Stepwise redesign of a helical minibinder against glutathione S-transferase A4

The target is glutathione S-transferase A4, a member of an enzyme family that attaches glutathione to reactive compounds. The binder is a 64-residue helical minibinder. Its structures and its changes in binding are all computed by a structure prediction model, not measured.

Target sequence: MATKPKLHYPNGRGRMESVRWVLAAAGVEFDEEFLETKEQLQKLQDGNHLLFQQVPMVEIDGMKLVQTRSILHYIADKHHLFGKDLKERTLIDMYVEGTLDLLELLIMHPFLKPDDQQKEVANMAQKAIIRYFPVFEKVLRGHGQRFLVGNQLSLADIILLQTILALEEKIPNILSAFPHLQEYTVKISNIPTIKKFLEPGSKKKPPPDDIYVRTVYNIFMP

Starting design: MMTFAEFLAEYLGIDPEEEADLTFMQRAALNLVAIFKQLGDEEKAREAEEEYRQLVDDDDDDDR

In the starting design, helix 3 of the binder does most of the work. Its L32 nestles among target A125, Q126, I129 and I130, with I35, F36 and L39 continuing the apolar stripe toward target A122 and V121. F24 covers target P134, E137 and F178. R27, N31 and Q38 add polar contacts around the target's 173–177 loop, while F4 on helix 1 leans on target S176 and K44 on helix 4 rests against target A122.

The first step tries F7Q+I35T+L39M. F7 has no steady target contact, I35 sits against target A125, I171, N173 and I174, and L39 covers target V121 and A122 while its backbone hydrogen-bonds to target Q118. The combination is predicted to be about neutral, and the working design stays as it is. Q7 gains a hydrogen bond to target S176 and M39 keeps its apolar contacts, but T35 only grazes its neighbors. Gains and losses may simply offset each other.

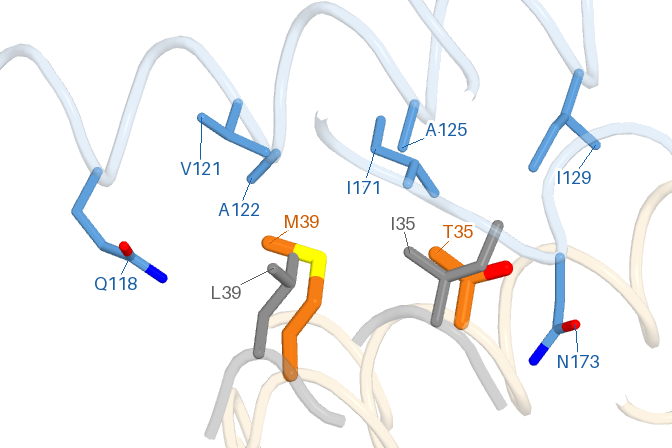
Close-up of I35T and L39M, with the old side chains gray, the new ones orange and target residues including V121, A122, A125 and I171 blue. Dashes in these pictures mark polar contacts in a single prediction; the text counts only contacts that most of the models share.

Next comes F4L+L32F+L39Y, which alters the contacts of F4 with target S176, of L32 with target A125, Q126, I129 and I130, and of L39 with target V121 and A122. This variant is expected to be a far weaker binder, so it is dropped. The model finds no placement it trusts, leaving no new contacts to read. Phenylalanine may be too large for the space L32 fills, though three mutations arrive together.

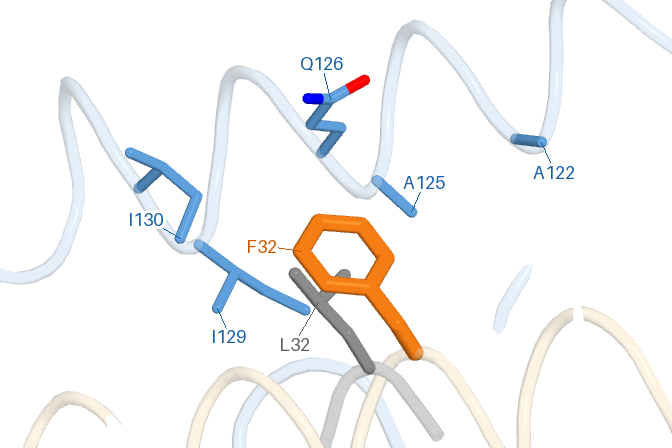
Close-up of L32F beside target A122, A125, Q126, I129 and I130.

The following step combines M1R+F4L+F24M+F36S. M1 has no steady contact; F4 touches target S176, F24 touches target P134, E137 and F178, and F36 touches target A122. Together they are predicted to be beneficial, and this becomes the working design. R1 forms a salt bridge with target E168, L4 reaches target A177 as well as S176, and M24 adds target K138 to its contacts. S36 touches nothing, and R27 loses its hydrogen bond to the S176 backbone. Opposite charges plausibly suit R1 and E168, but the credit cannot be divided among four mutations.

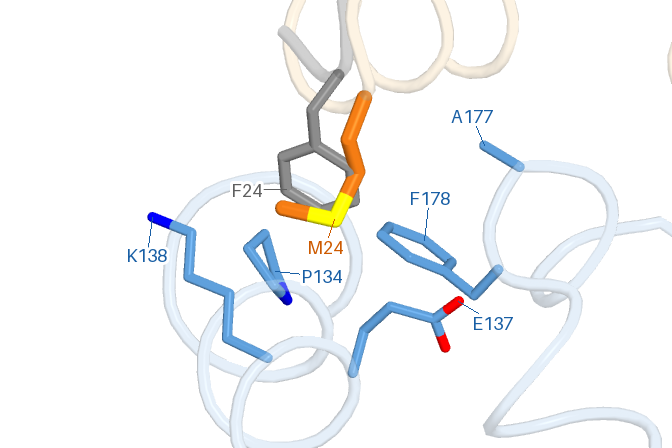
Close-up of F24M near target P134, E137, K138, A177 and F178.

On that background, E19A+I35T+K44L is tried. E19 is away from the target, I35 now rests only on target I171, and K44 lies against target A122. The trio is expected to be a stronger binder and is carried forward. A19 still touches nothing and T35 makes only passing contact, while L44 covers both target A122 and Q126. An apolar side chain may suit A122 better than lysine does, although the mutations are not separated.

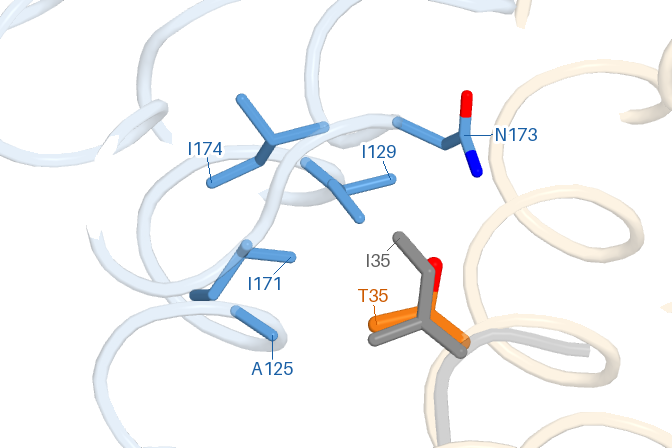
Close-up of I35T near target A125, I129, I171, N173 and I174.

L32Q+E47D+R64Y returns to the center of helix 3. L32 still fills the patch formed by target A125, Q126, I129 and I130; E47 only brushes target Q126, and R64 is free. The prediction is strongly deleterious, and the working design is kept. Confidence in the binding pose is lost. A polar glutamine is probably a poor replacement for leucine in so apolar a setting.

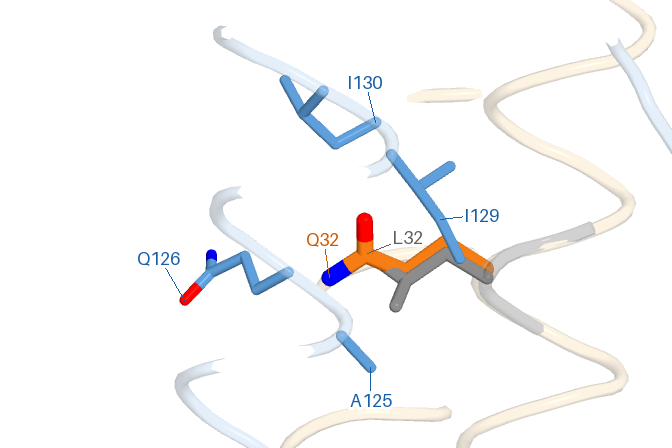
Close-up of L32Q, laid onto the earlier design's pose, with target A125, Q126, I129 and I130.

R1G+Y11L+D41N then tests the edges. R1 holds target E168 by a salt bridge, hydrogen-bonds to T185 and lies along Q182; Y11 has no target contact; D41 pairs with target K119 and touches A122. The variant is expected to be a weaker binder and is not adopted. G1 makes no contact, L11 remains free, and N41 keeps only A122. Glycine has no side chain with which to replace any of R1's contacts, which may explain part of the loss.

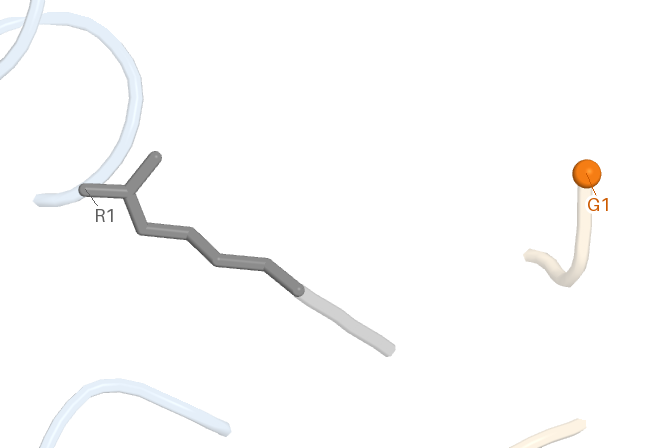
Close-up of R1G, with the old binder laid onto the new pose and no target residue close enough to be drawn.

The next mutations are F7L+N31Y+T35V+D41I. F7 rests on target N173 and S176, N31 on target I129 and A177, T35 touches its surroundings lightly, and D41 pairs with target K119. The set is predicted to be highly deleterious, so the working design stands. No reliable pose emerges. Tyrosine is much bulkier than asparagine and may not fit at position 31, but any of the four could contribute.

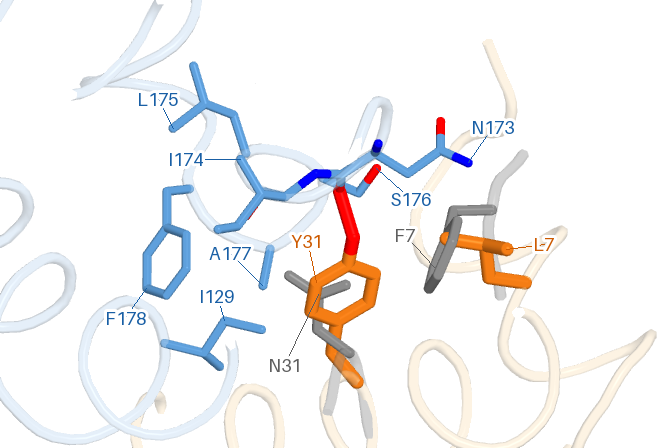
Close-up of N31Y and F7L near target I129, N173, S176, A177 and F178.

With M25S+L39A+R64I, two contacting side chains shrink: M25, which lies against target P134, and L39, which covers target V121 and A122. R64 is free of the target. A much weaker binder is expected, and the variant is set aside. S25 loses P134, and A39 retains only a backbone hydrogen bond to target Q118. Alanine is probably too short to replace leucine's apolar coverage.

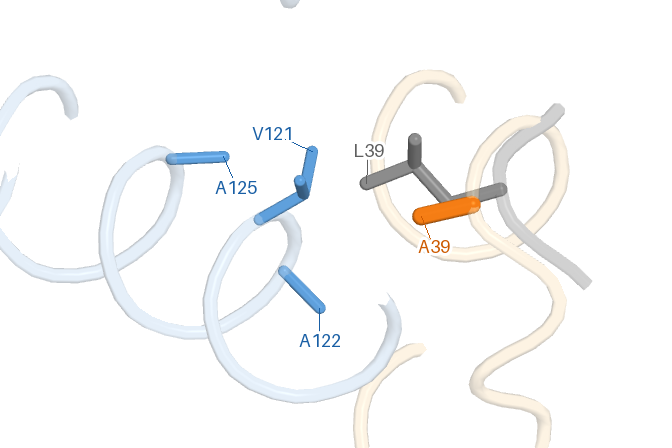
Close-up of L39A near target V121, A122 and A125.

R1M+L4F+R27K is a gentler set. R1 has its contacts with target E168, Q182 and T185, L4 sits on target S176 and A177, and R27 hydrogen-bonds to the A177 backbone. The change is predicted to be close to neutral, with nothing carried forward. M1 only skims target Q182 and K27 only skims A177, yet F4 covers the same two residues as L4. Either apolar side chain seems to serve at position 4.

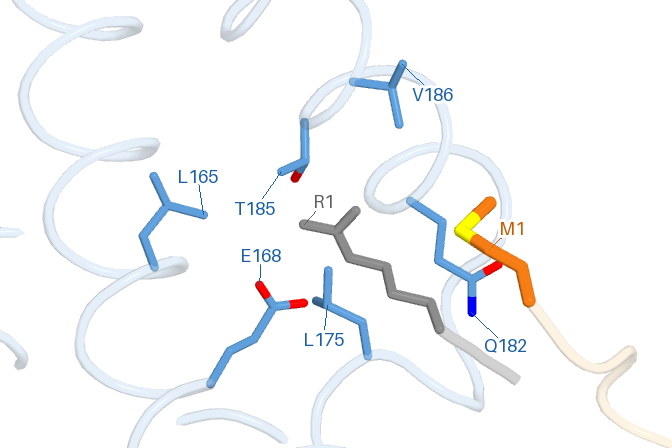
Close-up of R1M near target L165, E168, L175, Q182 and T185.

R27W+L44N+D63Q follows. R27 still hydrogen-bonds to the target's A177 backbone, L44 rests on target A122 and Q126, and D63 has no contact. This is expected to be a far weaker binder, and the working design is unchanged. W27 and N44 have only faint contact with those same residues, while Q63 has none. Polar asparagine is likely a poor match for A122, but the R27W change clouds the comparison.

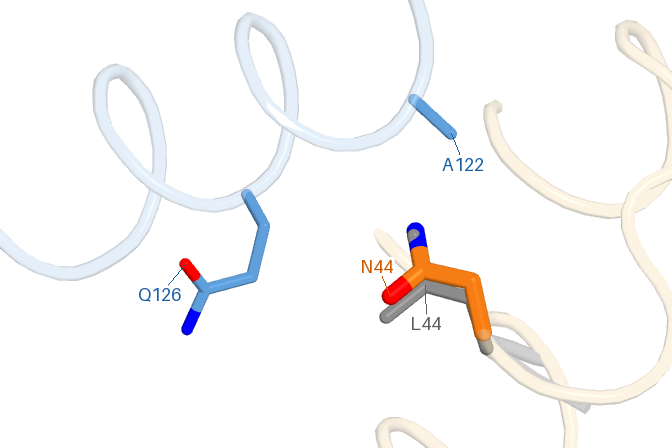
Close-up of L44N beside target A122 and Q126.

M25F+R27Q+L44M alters three contacting positions: M25 at target P134, R27 at A177, and L44 at A122 and Q126. The outcome is predicted to be severely deleterious, so none of it is kept. Yet F25 still covers P134 and M44 still covers A122 and Q126. Q27 loses the hydrogen bond to A177, while N31 gains one to target S176. These contacts do not explain so large a drop.

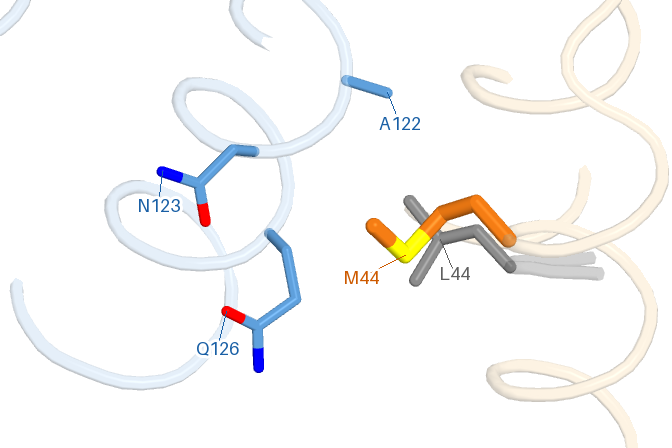
Close-up of L44M near target A122, N123 and Q126.

Now S36F+L39M+D41N is introduced. S36 touches nothing, L39 covers target V121 and A122, and D41 pairs with target K119 and rests on A122. The combination is expected to be a stronger binder and becomes the working design. F36 again covers A122, and M39 adds target I171 to the contacts L39 had. Q38 hydrogen-bonds to target N173, while N41 and L44 lose their steady contacts. The added apolar coverage probably outweighs those losses.

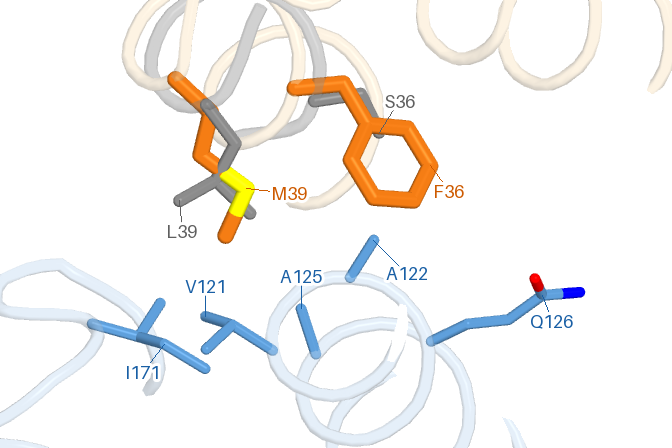
Close-up of L39M and S36F near target V121, A122, A125, Q126 and I171.

L12H+P16T+Q26K touches only positions with no steady target contact. Even so, it is predicted to be strongly deleterious and is rejected. The three new residues make no contact either, but the whole pose shifts: R1 loses target E168 and T185, while binder D21 gains a salt bridge with target R141. The contacts do not reveal which mutation causes the move.

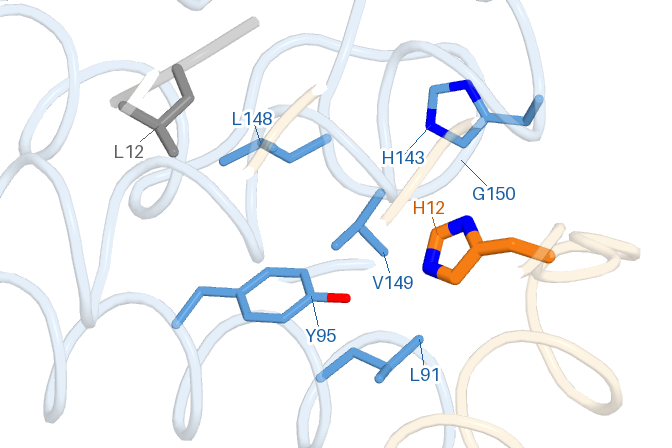
Close-up of L12H, with the old binder laid onto the new pose and target residues including L91, Y95, H143 and L148.

F7V+R27K+Q38L+L44I changes F7, which lies on target N173; R27, which now just meets A177; Q38, which hydrogen-bonds to N173; and L44, which lightly touches A122. A far weaker binder is expected, and the working design holds. V7, K27 and I44 keep similar contacts, but L38 loses the hydrogen bond and N31 exchanges its three backbone partners, N173, S176 and A177, for I174. Leucine's side chain cannot hydrogen-bond as glutamine's does, a likely part of the cost.

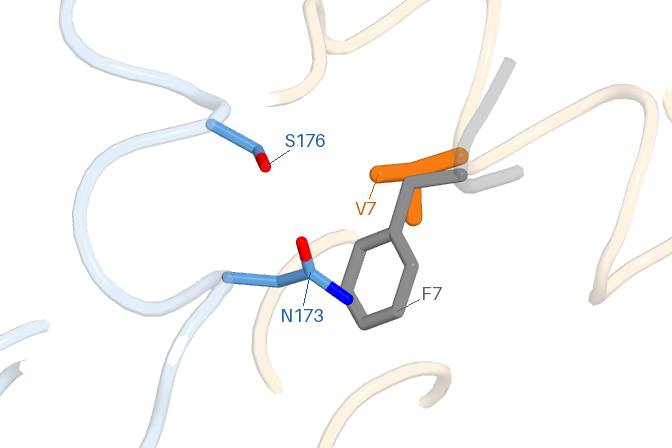
Close-up of F7V near target N173 and S176.

R1Y+A28V+F36T replaces R1, bound to target E168 and T185; A28, resting on F178; and F36, covering A122. The prediction is heavily deleterious, and the variant is discarded. Y1 hydrogen-bonds to E168 and reaches L175 and Q182, and V28 adds I129, but T36 touches nothing and M24 loses P134, E137 and K138. The larger side chain at position 28 may disturb its surroundings.

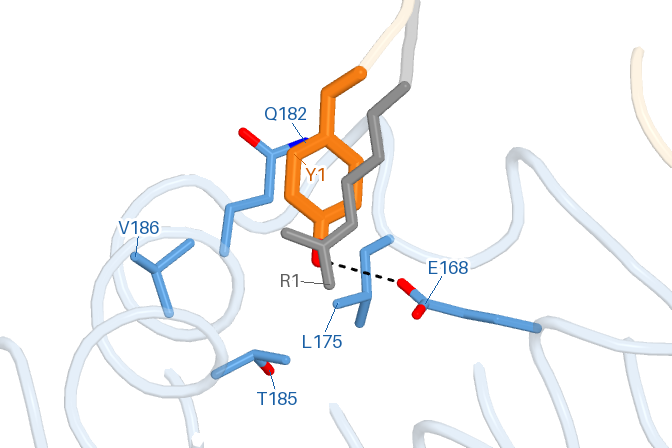
Close-up of R1Y near target E168, L175, Q182, T185 and V186.

L4H+A28M+L32V+F36R changes four contacting positions: L4 on target S176 and A177, A28 on F178, L32 in its patch around I129 and I130, and F36 on A122. It is expected to be a dramatically weaker binder and goes no further. The model cannot place it confidently. Charged arginine is a doubtful substitute for phenylalanine beside A122, though the result belongs to all four mutations.

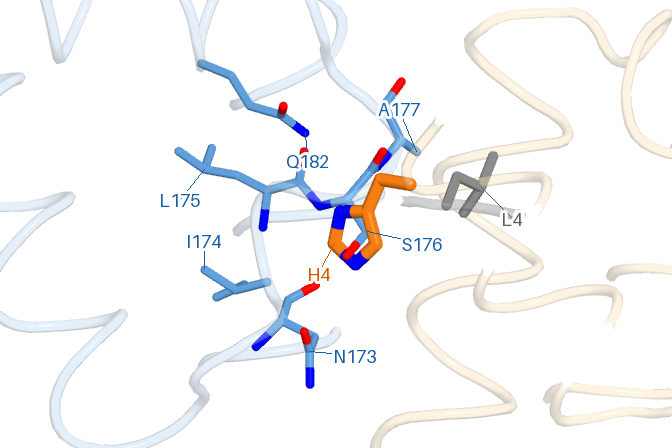
Close-up of L4H, laid onto the earlier design's pose, with target N173, S176, A177 and Q182.

In R1G+A28I+E42P+D62L, R1 and A28 start with the contacts just described, while E42 and D62 have none. The set is predicted to be profoundly deleterious and is not retained. G1 only grazes target N173. I28 gains I129 and P134 beside F178, but M24 and M25 both lose P134. P42 and L62 remain off the target. Proline is poorly suited to the interior of a helix, so E42P may do harm without any contact.

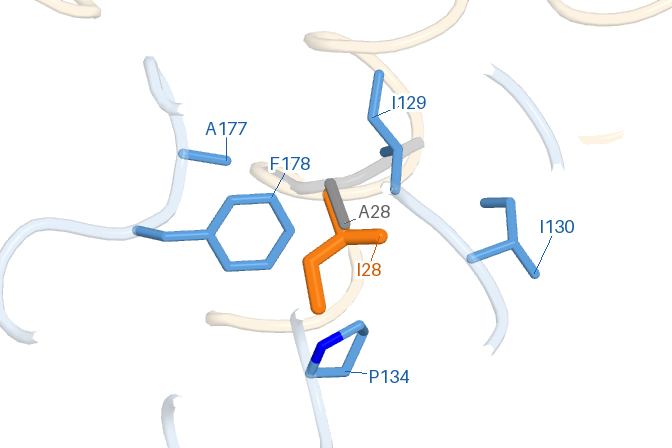
Close-up of A28I near target I129, I130, P134, A177 and F178.

R1G+F7K+A28I keeps two of those mutations and adds one at F7, which lies on target N173. Again a far weaker binder is expected, and the working design remains. G1 and K7 touch nothing. I28 makes the same added contacts, while M25 loses P134 and L4 loses A177. Extra bulk at position 28 may gain its contacts at its neighbors' expense.

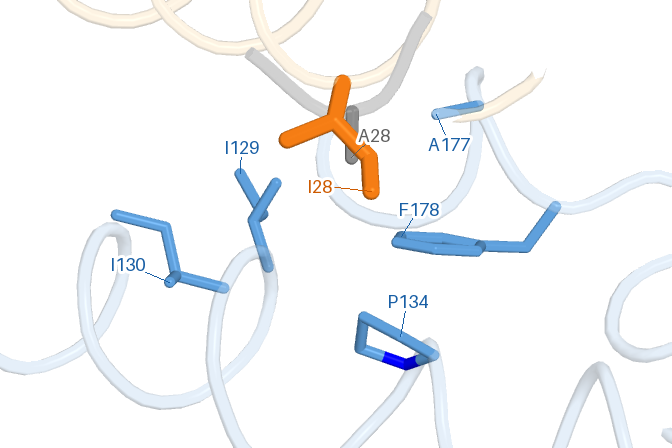
Close-up of A28I with target I129, I130, P134, A177 and F178.

The overall best is therefore the design that took on S36F+L39M+D41N, predicted to be a far stronger binder than the starting design.

Best design: RMTLAEFLAEYLGIDPEEAADLTMMQRAALNLVATFKQMGNEELAREAEEEYRQLVDDDDDDDR

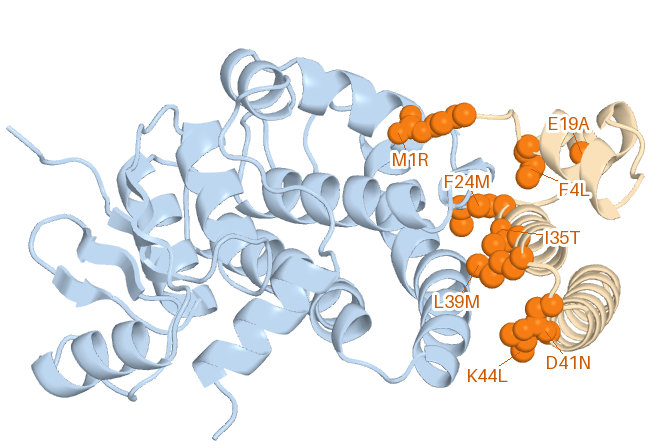
The whole complex, with the target pale blue, the binder pale orange, and the side chains that differ from the start shown as orange spheres.

What the predictions favor is an apolar stripe along helix 3 with polar contacts beside it. L32 is its center, facing target A125, Q126, I129 and I130: every set replacing it, with phenylalanine, glutamine or valine, loses its confident pose. Position 39 favors leucine or methionine over target V121 and A122, and position 36 favors phenylalanine over A122, although serine was tolerated within one improving set. Position 4 accepts leucine or phenylalanine near S176 and A177. Methionine serves at 24 and 25 around P134, and small alanine at 28 seems best, since every set enlarging it fares far worse.

Around the target's 173–177 loop, N31 and Q38 are worth keeping for their hydrogen bonds. Arginine at position 1 can pair with E168, but methionine came out about neutral there, so the salt bridge looks helpful rather than essential; glycine appears only in weaker sets. Leucine at 44 is the safest choice seen, though its contacts do not fully explain why. The things to avoid are polar or oversized replacements at L32, extra bulk at A28, and careless changes away from the interface, which can still move the whole pose. Because mutations always came in groups, each of these preferences deserves testing alone.